# Reshaping a nanobody against a SPOR domain-containing protein

The starting design is a 117-residue nanobody that sits against strands, loops and a helix of a SPOR domain-containing protein from Desulfobacteraceae bacterium 4572_89.

Target sequence: MYAMTAAHKTLPMGTWVKVNNLGNNREIIVRVNDRGPFVRGRIIDLSYAGARKMGMVGPGTARVKVTALGRATSYSKKTKAPVKFTPVNYWKGNFTVQVGAFQIKTNAENYRKKLSNTYMNAHLTPYEDGRGRFFRVRIGRFTNLKDAERFSEKLMEQGFGQAFAVAE

Starting nanobody: QVQLQESGGGLVQPGGSLRLSCAASGSIFSFYNMGWYRQAPGKQRELVAAILITGKTFYADSVKGRFTISRDNAKNTVYLQMNSLKPEDTAVYYCTAVSLASGLAYWGQGTQVTVSS

The two are predicted to dock like this:
């Protein structure tokens, strides 16, 4: 879209980052509002507006440096851009482990209920894109990404082949 | 969407080997966690092996040391090398791909593996 935004795999939603295009030294400040990219060799996906300011529209990709600025604490009234930030701990946040996704809500809720007998914080997170609507079944709440990853790996060893750690 | 096609199943004697292949089509193949499940008649489907986009692998205890999962992202193919096969390995084997964006699992049609003398 046209807002100065980006997708990042793990940074907390609402984190502002500075992105430097190492090819032309242009810099922008964007807000993380989505997850991804899920493409090898990419660390951030910019909105169209961000890509335009970076001089990236057309070529598709560039080598970049990403610097996390944190959560915005003040904004310019004129430009709506953030002007002050508070740091965040990028290894601490809101993490969980997704164990499945279902297109039928009652199937997802039944699975969630079964898991809640054994695991803390079993919950559903709806998701919709061009492929349709479905319900993601997630368990656990972790403030540390590595703890979520370790839990995901233990679940995989127990046969949860769809398990993966994810930021919320 | 991703479509998965398994091949390489068949009849083999105990102690023998088979290599299963799973060709993936569609976009974003290198960014799926891939796996193999199996289902014997009258039993629940169970995870056999998984390989993450990072290359990290996981195996069911019943197949550790005998089976090896690997992936070739250039060919959009995942493999299961099955050695020292036992009658208990007889099942339909399904290839899976798990989207990291949605977590939705995609399944192949399955390939039969039969281990008998």

The binder's CDR3 reaches target Phe38, Gln98, Tyr127, Arg131, Gln162 and Phe164. CDR2 meets the target helix around Glu153, CDR1 rests on target residues 38–40, and the framework adjoins target Gly161. Numbering is sequential along each chain, without an antibody scheme.

All structures and outcomes here come from computation, not laboratory measurement. Each variant is built on the incumbent, the best design so far.

## 1. L52G and L104A

Binder Leu52 in CDR2 grazes target Met156, and Leu104 in CDR3 grazes target Ala101. Might L52G with L104A make a weaker binder?

Yes, it is predicted to be far weaker, with no reliable pose. Such light contacts do not readily explain the loss.

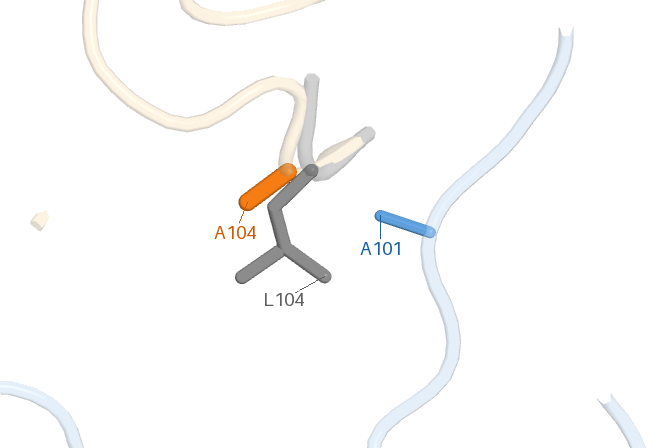
L104A near target Ala101, overlaid on the incumbent's pose, with the old side chain gray, the new orange and the target blue. These views use one predicted model apiece and draw its polar contacts as dashes; the text counts only contacts that most of the models share.

## 2. A101I and G103N

In CDR3, Ala101 rests on target Phe38, while Gly103 skims target Gln98, Ala101, Gln162 and Phe164. Imagine A101I with G103N: how would affinity compare?

Predicted affinity is much lower, and no dependable pose emerges. The loop may lack room for larger side chains, or need glycine's flexibility.

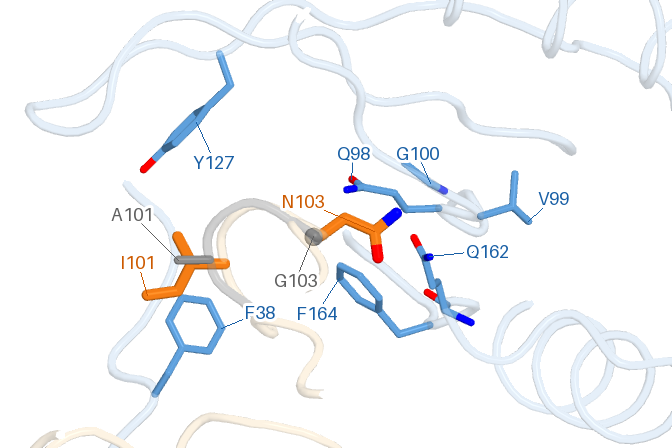
A101I and G103N on the incumbent's pose, near target Phe38, Gln98, Tyr127 and Phe164.

## 3. V98R and L100I

CDR3's Val98 lies against target Gln162, and its Leu100 against target Phe38 and Phe164. Is the variant with V98R and L100I a poorer binder?

Yes, far poorer in the prediction, with its placement uncertain. A long, charged arginine may fit badly in valine's space, though neither replacement is tested alone.

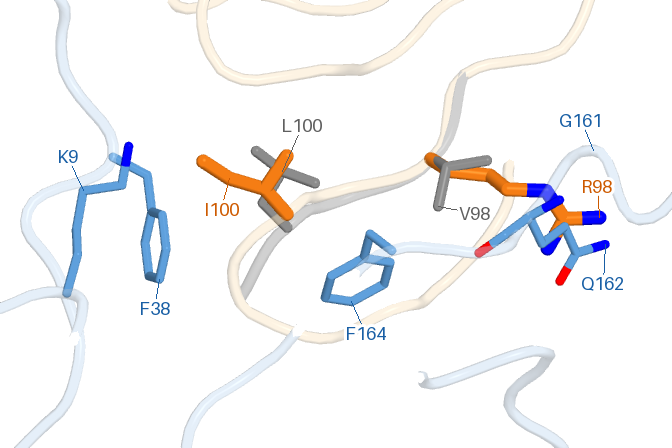
V98R and L100I on the incumbent's pose, near target Phe38, Gln162 and Phe164.

## 4. F31D and S102R

Phe31 in CDR1 covers target Phe38, Val39 and Arg40. Ser102 in CDR3 touches target Tyr127 and makes a backbone hydrogen bond to target Gln98. Is F31D with S102R better, worse or the same?

Computed binding is far worse, without a trustworthy pose. Lost aromatic packing could contribute, as could placing arginine near target Arg131.

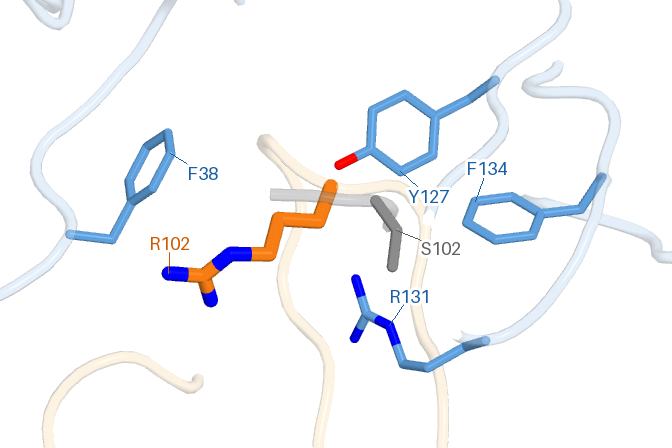
S102R on the incumbent's pose, near target Phe38, Tyr127, Arg131 and Phe134.

## 5. F58Y and S102I

Phe58 in CDR2 lies along target Glu153, Met156 and Glu157, while binder Ser102 meets target Gln98 and Tyr127. Do F58Y and S102I reduce binding?

Yes, predicted binding falls sharply, leaving no convincing pose. Isoleucine, like arginine, may be too bulky at binder position 102, but tyrosine's added hydroxyl could also matter.

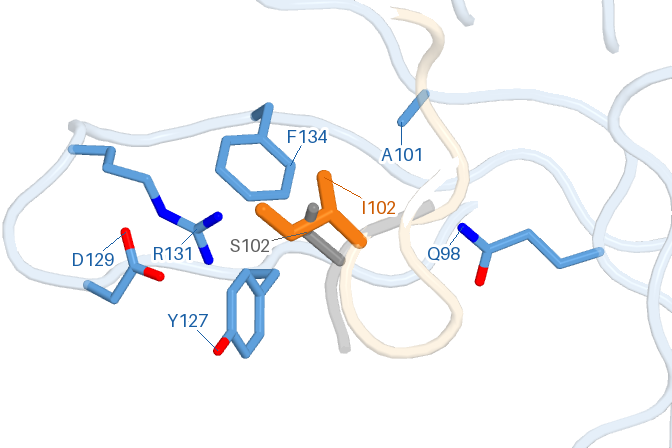
S102I on the incumbent's pose, near target Gln98, Tyr127 and Phe134.

## 6. F58N and A101V

Binder Phe58 contacts target Glu153, Met156 and Glu157, and binder Ala101 contacts target Phe38. Might F58N with A101V weaken binding?

Yes, it is expected to be far weaker, and the pose is unresolved. Asparagine gives up a broad packing surface, and valine may crowd CDR3.

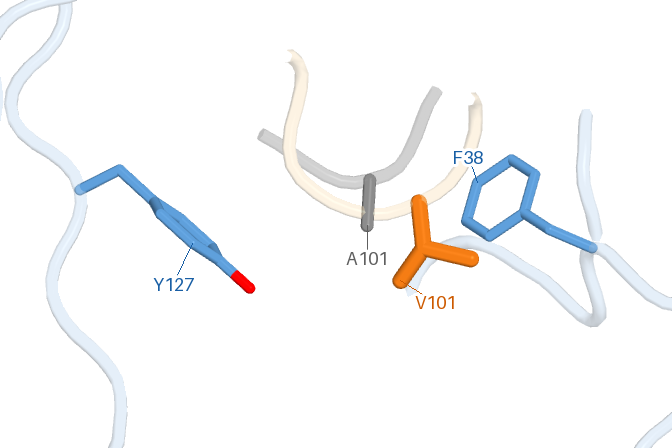
A101V on the incumbent's pose, near target Phe38 and Tyr127.

## 7. L52K and A105P

Binder Leu52 brushes target Met156, and Ala105 in CDR3 sits against target Gln162. Picture L52K with A105P: how would affinity compare?

Predicted affinity is higher, and this variant becomes the incumbent. Binder Lys52 forms a salt bridge with target Glu153 and leans on target Met156. Binder Pro105 only grazes the target, but nearby Leu104 now packs against target Tyr127. Binder Ser102 switches its backbone hydrogen bond to target Arg136, while binder Gly103 takes over at target Gln98. The charge pair, a proline-stiffened loop, or both may help.

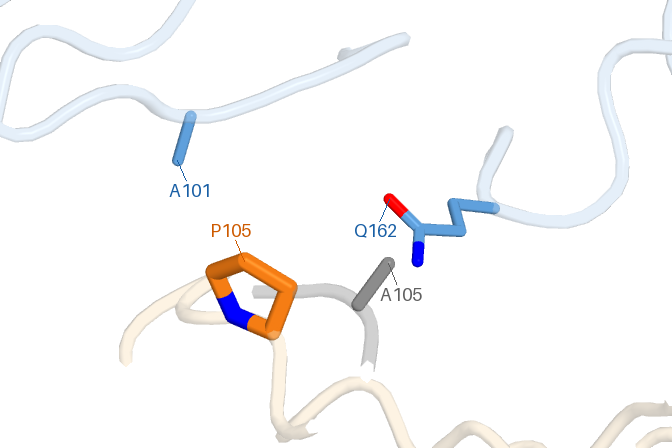
A105P beside target Ala101 and Gln162.

## 8. K52E and I53R

Binder Lys52 engages target Glu153 and Met156, while its neighbor Ile53 has no consistent contact. Is the variant with K52E and I53R a poorer binder?

Yes, it is modelled as far poorer and cannot be placed reliably. Glutamate plausibly repels target Glu153, though the arginine may share responsibility.

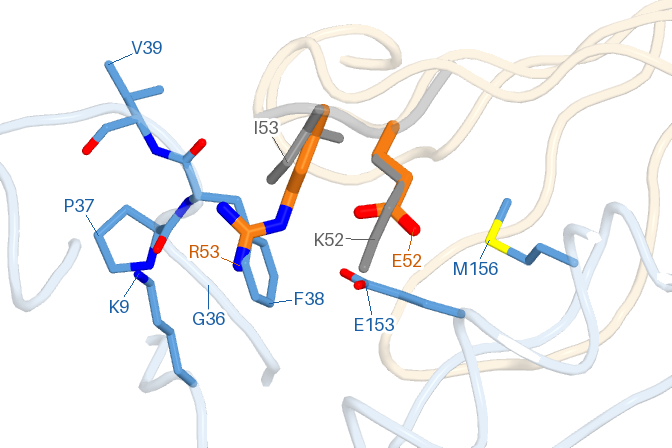
K52E and I53R on the incumbent's pose, near target Phe38, Glu153 and Met156.

## 9. V98A and L104F

Binder Val98 contacts target Gln162 and Phe164, and binder Leu104 contacts target Tyr127, Arg131 and Phe134. Is V98A with L104F better, worse or the same?

Predicted binding is worse. The alanine only skims target Gln162, while the phenylalanine meets target residues 101–103 and Phe134. The pose shifts, and binder Lys52 loses its salt bridge. Shrinking one side chain and enlarging the other may unsettle CDR3.

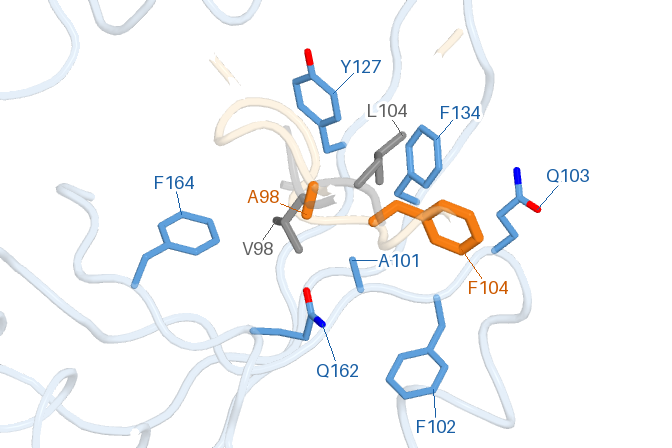
V98A and L104F among target Gln103, Tyr127, Phe134, Gln162 and Phe164.

## 10. N33G and L104R

Asn33 in CDR1 lightly touches target Ala163 and Phe164, while binder Leu104 rests on target Tyr127, Arg131 and Phe134. Do N33G and L104R reduce binding?

Yes, computed binding drops. The glycine makes no lasting contact, and the arginine keeps target Arg131 and Phe134 but loses Tyr127. The binder moves, again breaking its Lys52 salt bridge. Positive charge beside target Arg131 may be unfavorable.

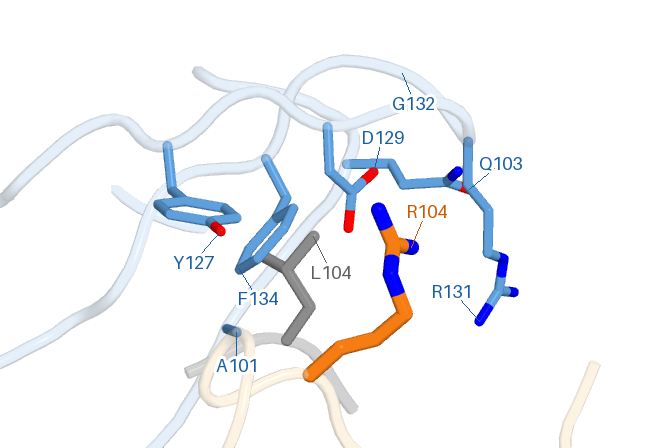
L104R among target Tyr127, Asp129, Arg131 and Phe134.

## 11. K56R and L100V

Lys56 in CDR2 forms a salt bridge with target Glu153, and binder Leu100 touches target Phe38 and Phe164. Might K56R with L100V make a weaker binder?

No, a stronger one is predicted, and both replacements carry forward. The arginine keeps the bridge and adds packing against target Met156, while the valine retains only target Phe38. Binder Tyr37 moves its hydrogen bond to target Gln162, and binder Lys52 trades its salt bridge for a hydrogen bond to target Ser152. Arginine's broad tip may suit the helix, though its contribution is not isolated.

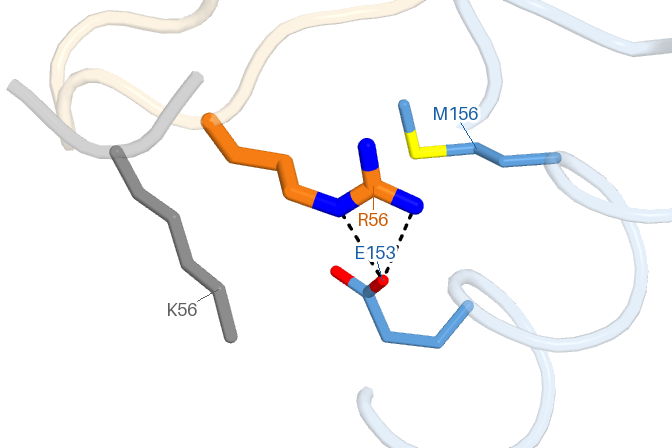
K56R beside target Glu153 and Met156.

## 12. T57M and L104Y

Thr57 in CDR2 grazes target Met156, and binder Leu104 now nestles among target Tyr127, Asp129, Phe134 and Arg136. Imagine T57M with L104Y: how would affinity compare?

Expected affinity is much lower. The methionine finds no stable contact, and the tyrosine lies against target Ala101, Gln103 and Phe134. The pose changes, costing framework contacts with target Gln162. As with phenylalanine, the ring may not fit leucine's site.

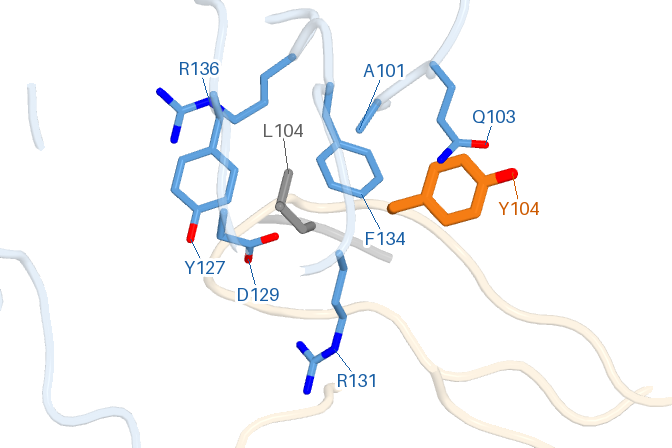
L104Y among target Ala101, Gln103, Tyr127, Phe134 and Arg136.

## 13. R56K and L104I

Binder Arg56 engages target Glu153 and Met156, and binder Leu104 touches target Tyr127, Asp129, Phe134 and Arg136. Is the variant with R56K and L104I a poorer binder?

Yes, far poorer by prediction. The lysine keeps the salt bridge but loses target Met156, and the isoleucine exchanges target Asp129 for Arg131. Framework contacts with target Gln162 also disappear. Both replacements preserve chemical character, suggesting that shape matters.

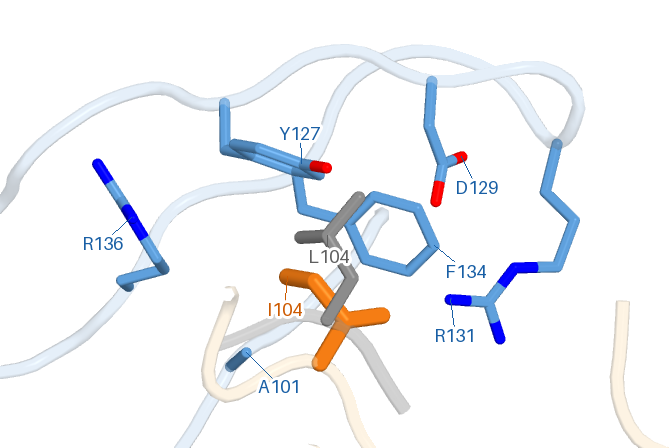
L104I among target Tyr127, Asp129, Arg131, Phe134 and Arg136.

## 14. F31L and F58W

Binder Phe31 now rests on target Phe38 and Val39, and binder Phe58 on target Gly159 and Gly161. Is F31L with F58W better, worse or the same?

Modelled binding is better, making this the incumbent. The leucine only brushes target Phe38. The tryptophan keeps both glycine contacts, packs against target Met156 and hydrogen-bonds to its backbone. Its larger ring and NH donor plausibly help, although the leucine's role cannot be separated.

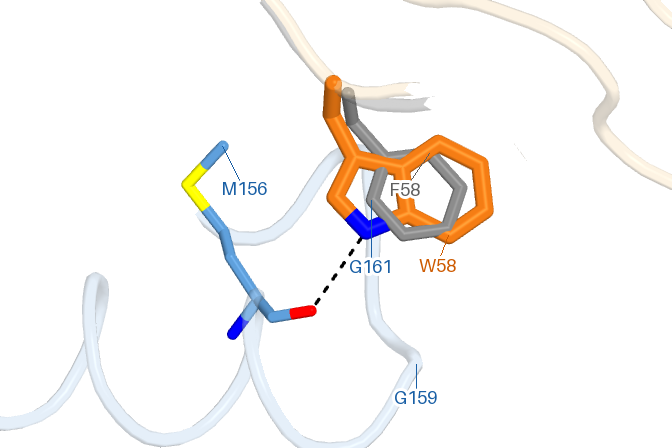
F58W beside target Met156, Gly159 and Gly161.

## 15. N33Q and A50T

Binder Asn33 skims target Gln162 and Phe164, and Ala50 in CDR2 skims target Gly161 and Gln162. Do N33Q and A50T reduce binding?

Yes, predicted binding falls greatly. The glutamine and threonine hydrogen-bond to the target backbone at Gln162 and Gly161, respectively, yet the pose shifts and binder Lys52 loses its bond to target Ser152. The added bulk may displace the binder, outweighing the new bonds.

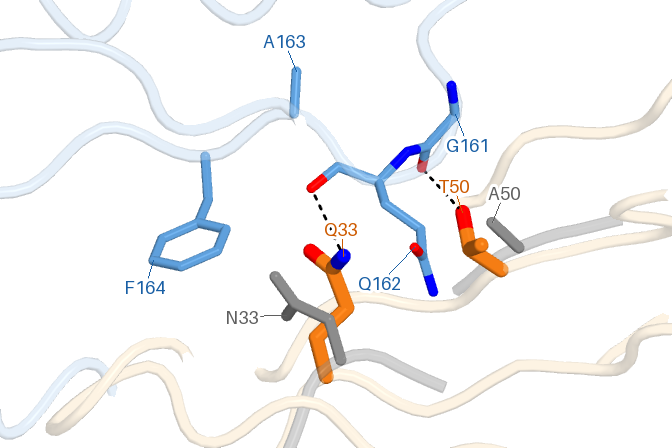
N33Q and A50T beside target Gly161, Gln162, Ala163 and Phe164.

## What this target wants

Variant 14 is the best overall, carrying F31L, L52K, K56R, F58W, L100V and A105P. It is predicted to bind far better than the start, with a confidently modelled interface.

Final nanobody: QVQLQESGGGLVQPGGSLRLSCAASGSIFSLYNMGWYRQAPGKQRELVAAIKITGRTWYADSVKGRFTISRDNAKNTVYLQMNSLKPEDTAVYYCTAVSVASGLPYWGQGTQVTVSS

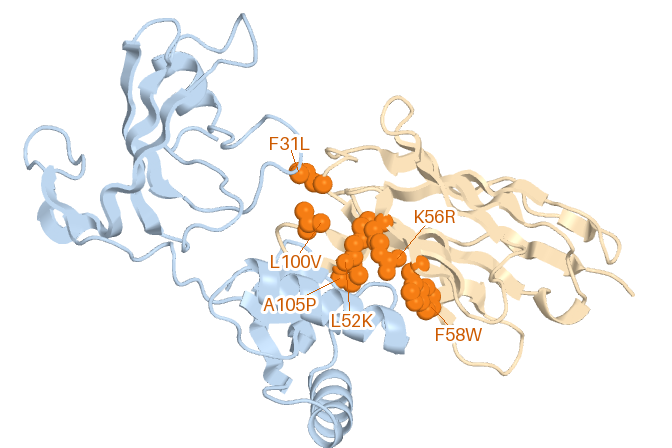
The final complex, with the target pale blue, the binder pale orange and side chains that differ from the start as orange spheres.

In CDR2, the predictions favor long, positive side chains, Lys52 and Arg56, facing target Ser152, Glu153 and Met156. Beside them, binder Trp58 offers a broad ring and a hydrogen bond donor, while framework Tyr37 and Leu47 hold target Gln162.

In CDR3, they favor compact, nonpolar Val98 against target Phe164, small residues at 101–103, and backbone hydrogen bonds to target Gln98 and Arg136. Binder Leu104 fits beside target Tyr127 and Phe134, and binder Pro105 and Tyr106 engage target Arg131.

The predictions discourage bulk at binder positions 101–103, enlarging 33 and 50 together, negative charge at 52, and replacing Leu104, even with isoleucine. Because replacements always come in pairs here, each single-position preference remains an inference.